Side-chain changes in an antibody Fv against a copper-binding protein

The target is a copper-binding protein from Pseudomonadota: MYEPNEVLQTLTGRGHVSAEGCETVRVRYRVVIERRQGILVAHGTLIGSHAGLRPIWLEPDSVLRLKTGRRVDIALTDLVGDTAEFESTGVLAGF

The starting Fv, with its heavy and light chains each numbered sequentially: VH: QITLKESGPTLVKPTQTLTLTCTVSGFSLTDYAVHWIRQPPGKALEWLGVIFAIGYTAYNAAFMSRLTITKDNSKNQVVLTMNNMDPVDTATYYCARNKKYRTEFFYWGQGTLVTVSS VL: DIQMTQSPSSLSASVGDRVTITCKASQDVSIYVAWYQQKPGKAPKLLIYDASKRATGVPDRFSGSGYGTDFTFTISSLQPEDIATYFCQQLYSTPFTFGQGTKLEIK

Every structure and binding outcome here comes from computation, not from experiment.

1. With the starting Fv as the reference, the first candidate has arginine in place of heavy Asn98, a CDR-H3 residue that grazes the target's Asp78. Predicted affinity falls sharply. No reliable binding arrangement emerges, so the cause is uncertain, but arginine may be too bulky here even though its charge complements the aspartate.

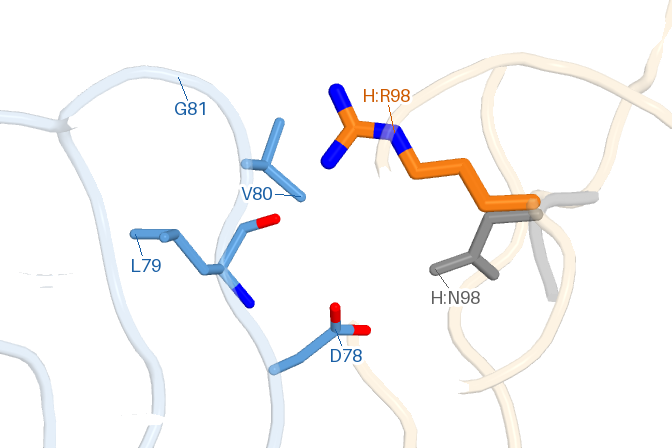
Arginine (orange) in place of heavy Asn98 (gray), overlaid on the reference pose, with target Asp78 through Gly81 in blue. The close-ups each come from a single predicted structure, whose polar contacts are dashed; the text goes by what most predictions agree on, which may be fewer bonds.

2. Phenylalanine goes in place of light Tyr32, which rests in CDR-L1 against the target's helical His50 and Ala51. This candidate is a better predicted binder and becomes the reference. The ring keeps both contacts and also meets target Arg54. Only a hydroxyl has gone, which suggests that a less polar ring suits this spot.

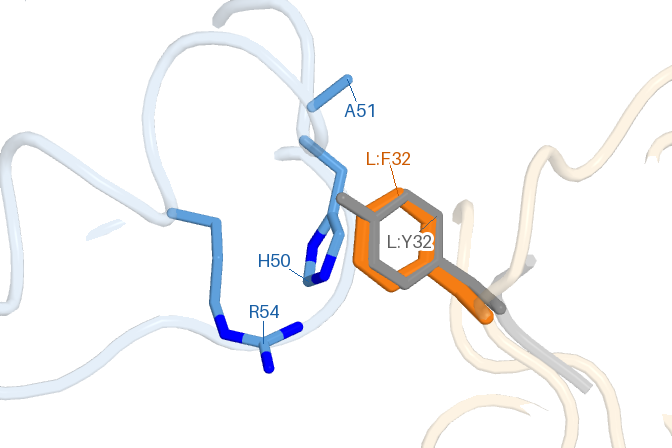
Phenylalanine in place of light Tyr32, with target His50, Ala51 and Arg54.

3. Next is isoleucine in place of heavy Tyr101, whose ring reaches from CDR-H3 to Trp57 and Leu58 on a target helix. The change is predicted to be strongly deleterious. The complex cannot be modelled with confidence; a shorter, branched side chain probably cannot cover this hydrophobic patch as a flat ring does.

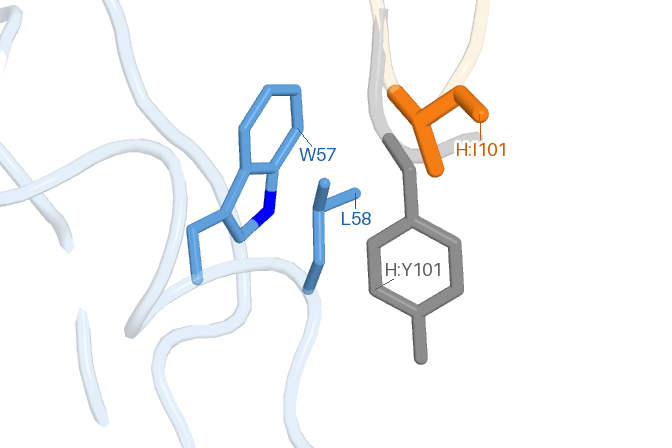
Isoleucine in place of heavy Tyr101, with target Trp57 and Leu58.

4. In CDR-H2, tryptophan stands in place of heavy Tyr56, which hydrogen-bonds to target His43 and lies against it and Gly44, Thr45 and Glu85. The result is a far poorer predicted binder. There is no dependable structure to inspect, but the double ring may fit badly, and it lacks tyrosine's hydroxyl.

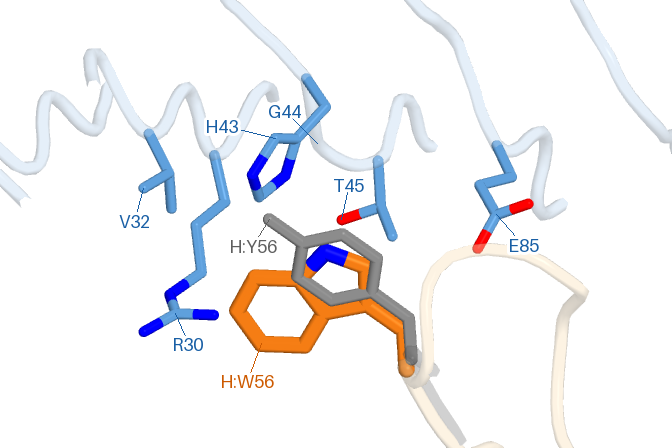
Tryptophan in place of heavy Tyr56, overlaid on the reference pose, with target His43, Gly44, Thr45 and Glu85.

5. This candidate has threonine in place of light Phe32, the ring against target His50, Ala51 and Arg54. The change is predicted to impair binding severely. The Fv's placement becomes uncertain, plausibly because threonine is too small to span the surface that either aromatic residue covers.

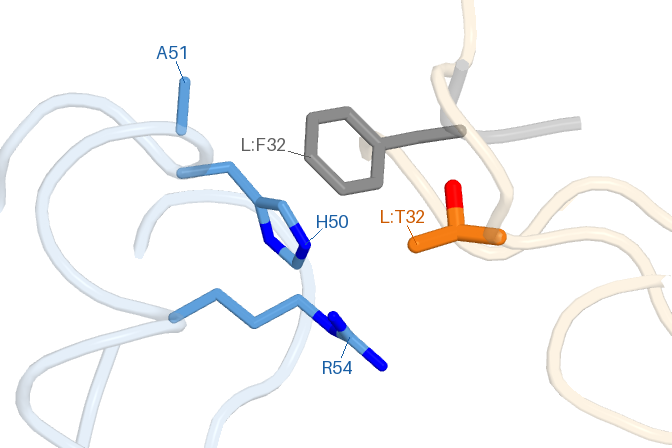
Threonine in place of light Phe32, with target His50, Ala51 and Arg54.

6. Two changes come together: phenylalanine in place of heavy Tyr56, the hydrogen-bond partner of target His43, and tyrosine in place of light Phe32, beside target His50, Ala51 and Arg54. Predicted affinity falls steeply. Light Tyr32 keeps all three contacts, while heavy Phe56 retains target Gly44 and Thr45 but trades His43 and Glu85 for Arg30 and Val32. The missing hydrogen bond probably matters, although undoing the earlier light-chain change may share the blame.

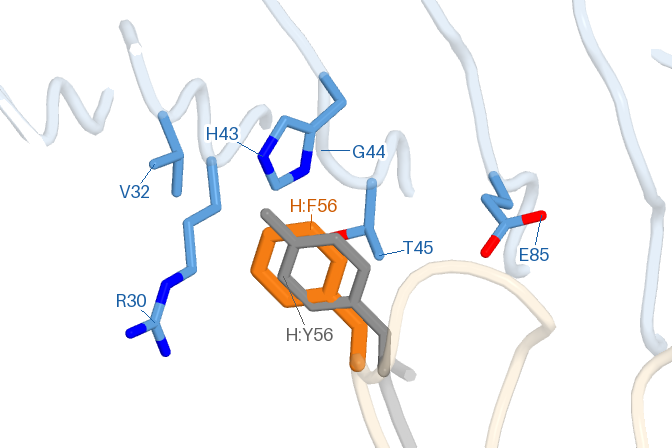
Phenylalanine in place of heavy Tyr56, with target Arg30, Val32, His43, Gly44, Thr45 and Glu85.

7. Leucine in place of heavy Tyr56, the ring at target His43, is paired with methionine in place of heavy Arg102, a CDR-H3 residue near the target's similarly charged Arg54. The pair is predicted to be deleterious. The Fv shifts: heavy Leu56 only brushes target Ala75, Thr77 and Glu87, and heavy Met102 finds no lasting partner. Heavy Phe52, heavy Ile54 and light Thr94 each lose a contact too. Any relief of charge repulsion seems outweighed by losing the tyrosine, though the two effects cannot be separated.

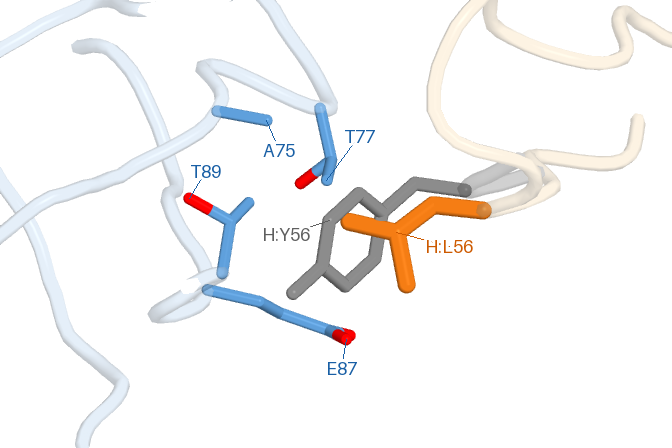
Leucine in place of heavy Tyr56, with the reference overlaid on the new pose near target Ala75, Thr77 and Glu87.

8. Histidine goes in place of heavy Thr103, a CDR-H3 residue in glancing contact with target His50, Trp57, Leu79 and Val80. This makes a much poorer predicted binder, with no trustworthy pose. Faint contacts with several neighbours may mark a tight space that cannot hold a ring.

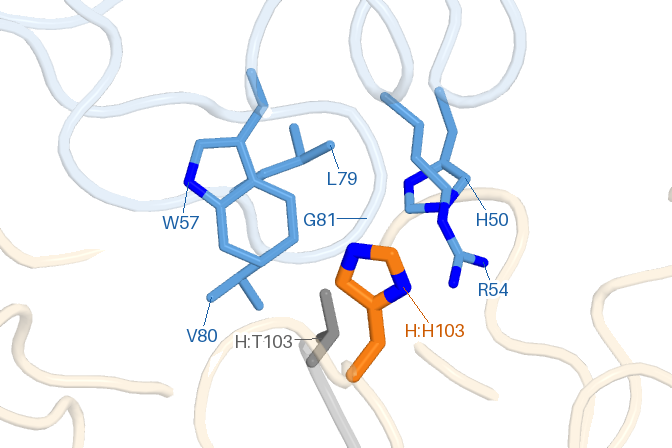
Histidine in place of heavy Thr103, with target His50, Trp57, Leu79 and Val80.

9. Among the same target neighbours, arginine now sits in place of heavy Thr103. Predicted affinity falls a long way, and the modelled complex is again unreliable. A flexible chain faring as badly as a rigid ring points toward a size limit.

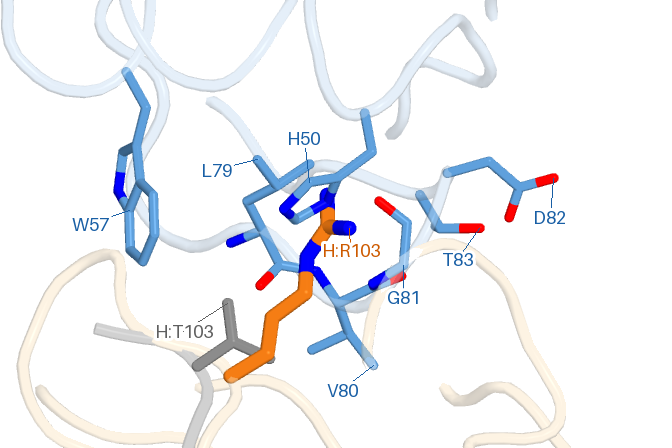
Arginine in place of heavy Thr103, overlaid on the reference pose, with target His50, Trp57 and Leu79 through Thr83.

10. The next change is valine in place of heavy Tyr101, the partner of target Trp57 and Leu58. It is predicted to impair binding. Valine makes no consistent contact with the target, supporting the idea that this position needs a ring's reach. The contacts do not explain why it costs less than isoleucine.

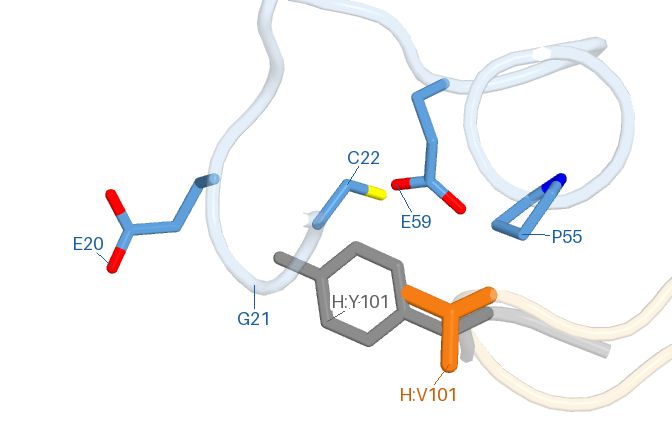
Valine in place of heavy Tyr101, with the reference overlaid on the new pose near target Glu20, Gly21, Cys22, Pro55 and Glu59.

11. Phenylalanine goes in place of heavy Ile54, a CDR-H2 residue that leans on target His43 and Glu85 and makes a backbone hydrogen bond to the latter. Predicted affinity rises greatly, and this candidate becomes the reference. Heavy Phe54 keeps those interactions and also covers target Glu87, while heavy Tyr56 gains a hydrogen bond to the backbone of target His43. The broader side chain probably spans these strands better and steadies the loop.

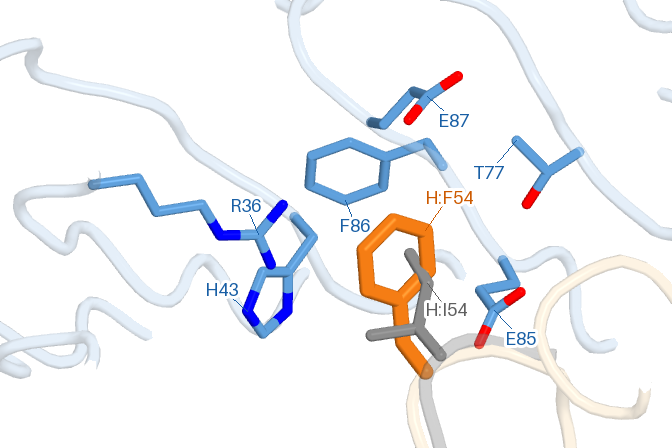
Phenylalanine in place of heavy Ile54, with target His43, Glu85 and Glu87.

12. This candidate combines valine in place of heavy Ala58, which has no regular target contact from CDR-H2, with leucine in place of light Phe96, which meets target Val80 and Gly81 from CDR-L3. Together they are predicted to be beneficial, and both pass into the reference. Heavy Val58 reaches target Thr83, and light Leu96 keeps only Val80. Heavy Thr103 exchanges a hydrogen bond to the backbone of target Leu79 for packing against Leu79 and Trp57, and light Leu91 gains a backbone hydrogen bond to target His50. The fit may be closer overall, but neither change can be credited alone.

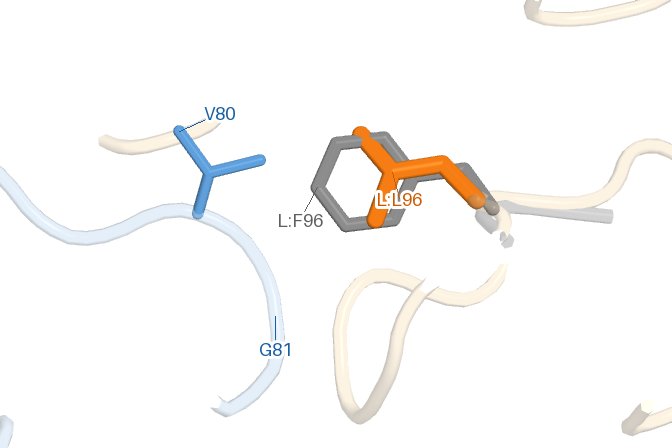
Leucine in place of light Phe96, with target Val80 and Gly81.

13. Lysine stands in place of heavy Ala53, whose backbone in CDR-H2 hydrogen-bonds to target Glu85. The change is predicted to be neutral and is not kept. Lysine touches target Thr77 and forms a salt bridge with Glu87, but the backbone bond disappears, so gain and loss may cancel.

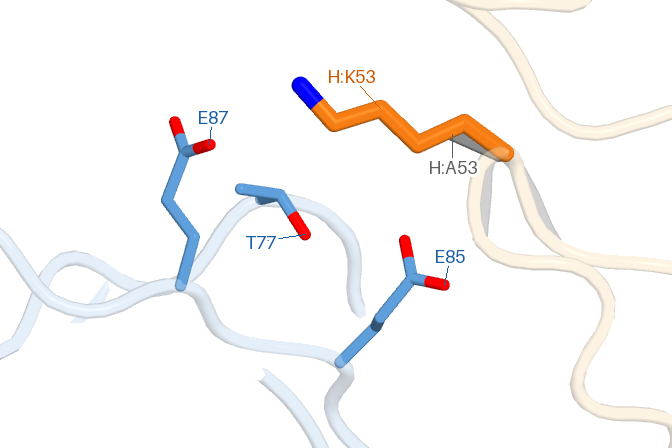
Lysine in place of heavy Ala53, with target Thr77, Glu85 and Glu87.

14. In CDR-L1, lysine goes in place of light Ile31, which just skims target Arg54. Predicted affinity is about level, and the reference stays. Lysine has no persistent target contact, suggesting a peripheral position that contributes little.

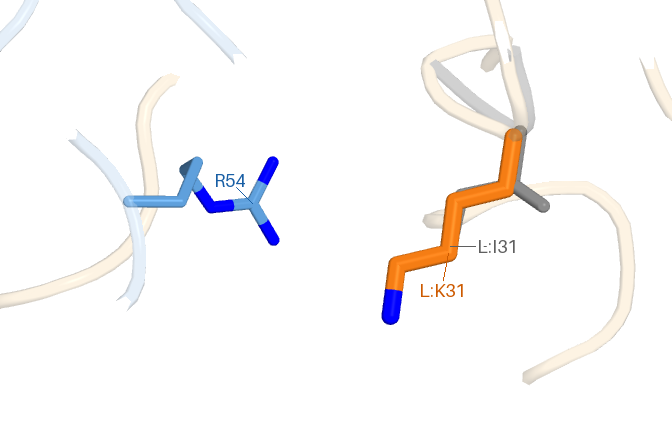
Lysine in place of light Ile31, with target Arg54.

15. Next comes asparagine in place of heavy Ala33, a CDR-H1 residue in faint contact with target Asp78. The candidate is a far poorer predicted binder. Asparagine presses against that aspartate and hydrogen-bonds to it, but heavy Asn98 loses its own bond there. Heavy Ala53 also loses its bond to target Glu85, and heavy Thr103 its packing against target Leu79. The extra bulk seems to buy one interaction by disturbing several others.

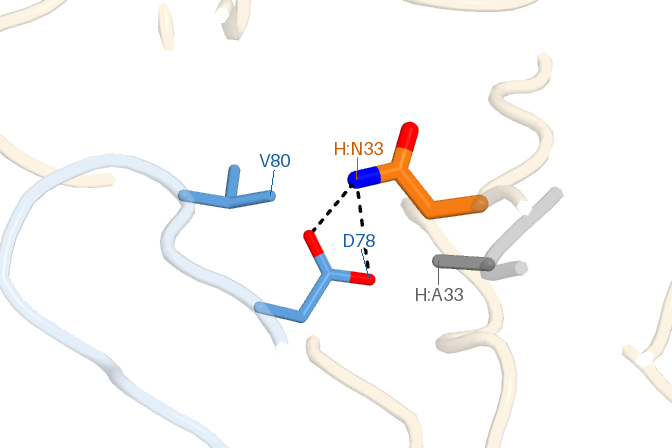
Asparagine in place of heavy Ala33, with target Asp78 and Val80.

16. Arginine in place of heavy Phe54, which covers target His43, Glu85 and Glu87, accompanies lysine in place of heavy Asn98, now hydrogen-bonded to target Asp78. The combination is predicted to be neutral, and neither change is carried forward. Heavy Arg54 keeps the His43 and Glu85 contacts and forms a salt bridge with target Glu87, but sits near the target's positive Arg36. Heavy Lys98 forms a salt bridge with target Asp78 and bonds to the backbone of Leu79. Elsewhere, heavy Thr103 gains a hydrogen bond to target Arg54, while heavy Val50, Ala53 and Thr103 each lose an interaction. Repulsion and lost contacts may offset the new charge pairs.

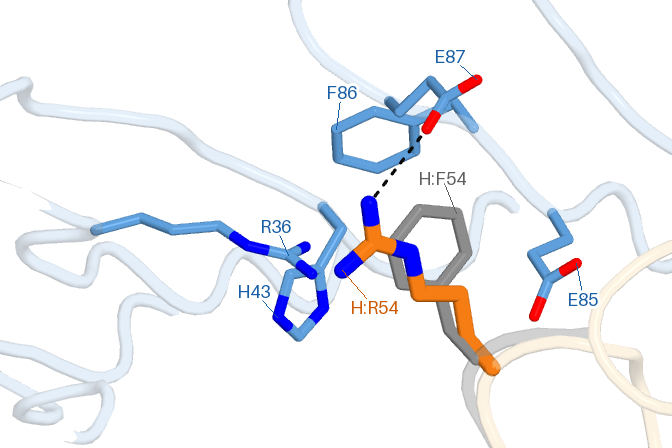
Arginine in place of heavy Phe54, with target Arg36, His43, Glu85 and Glu87.

17. Leucine goes in place of heavy Phe52, the CDR-H2 ring lying across target Asp78, Val80, Thr83 and Glu85. Predicted affinity falls. Leucine misses Thr83, and although new backbone hydrogen bonds form nearby, heavy Asn98, heavy Thr103 and light Leu91 each give up an interaction. The ring may help to keep the surrounding loops in position.

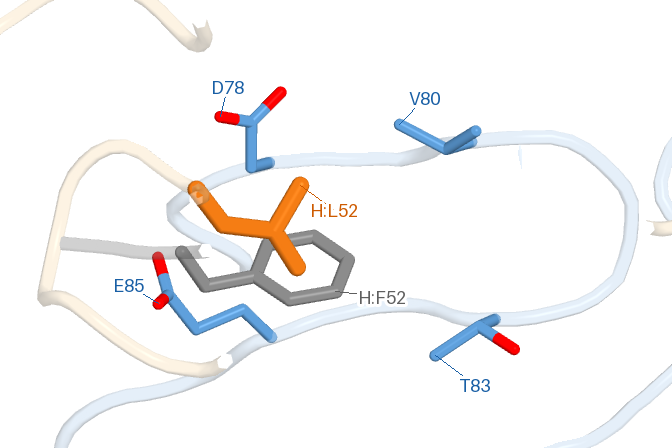
Leucine in place of heavy Phe52, with target Asp78, Val80, Thr83 and Glu85.

The best of the series is candidate 12, carrying heavy Phe54 and Val58 with light Phe32 and Leu96. It is a far better predicted binder than the start, and its interface is modelled with confidence.

Its sequence: VH: QITLKESGPTLVKPTQTLTLTCTVSGFSLTDYAVHWIRQPPGKALEWLGVIFAFGYTVYNAAFMSRLTITKDNSKNQVVLTMNNMDPVDTATYYCARNKKYRTEFFYWGQGTLVTVSS VL: DIQMTQSPSSLSASVGDRVTITCKASQDVSIFVAWYQQKPGKAPKLLIYDASKRATGVPDRFSGSGYGTDFTFTISSLQPEDIATYFCQQLYSTPLTFGQGTKLEIK

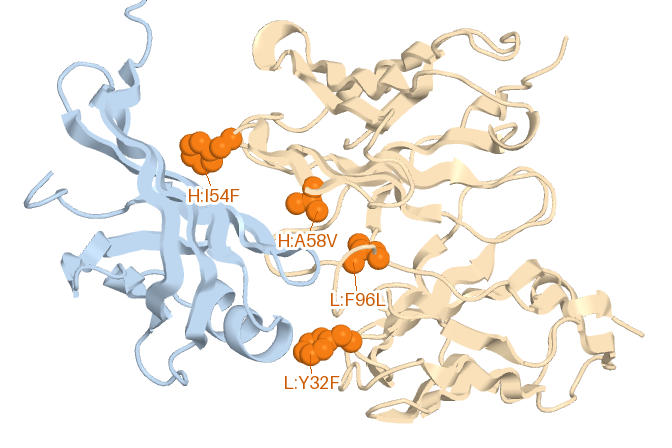
The final complex, with the target in pale blue, the Fv in pale orange and the side chains that differ from the start as orange spheres.

Against this target, the predictions favor an aromatic CDR-H2 laid across the strands: heavy Phe52 over target Asp78, Val80, Thr83 and Glu85, heavy Phe54 over target His43, Glu85 and Glu87, and heavy Tyr56 hydrogen-bonded to target His43. They favor rings on the helical surface too, with heavy Tyr101 at target Trp57 and Leu58, and light Phe32 and Tyr92 at target His50. Heavy His35 and Val50 and light Thr94 and Leu96 surround target Val80, while light Asp50 pairs with target Arg54 and heavy Asn98 with target Asp78. The aliphatic heavy Val58 and light Leu96 are supported only as a pair.

The predictions also favor keeping heavy Ala33 and Thr103 small. They argue against arginine at heavy 98, tryptophan at heavy 56, and smaller non-aromatic residues at heavy 52, heavy 101 or light 32. An added salt bridge or hydrogen bond brings no predicted gain here when existing contacts are lost along the way.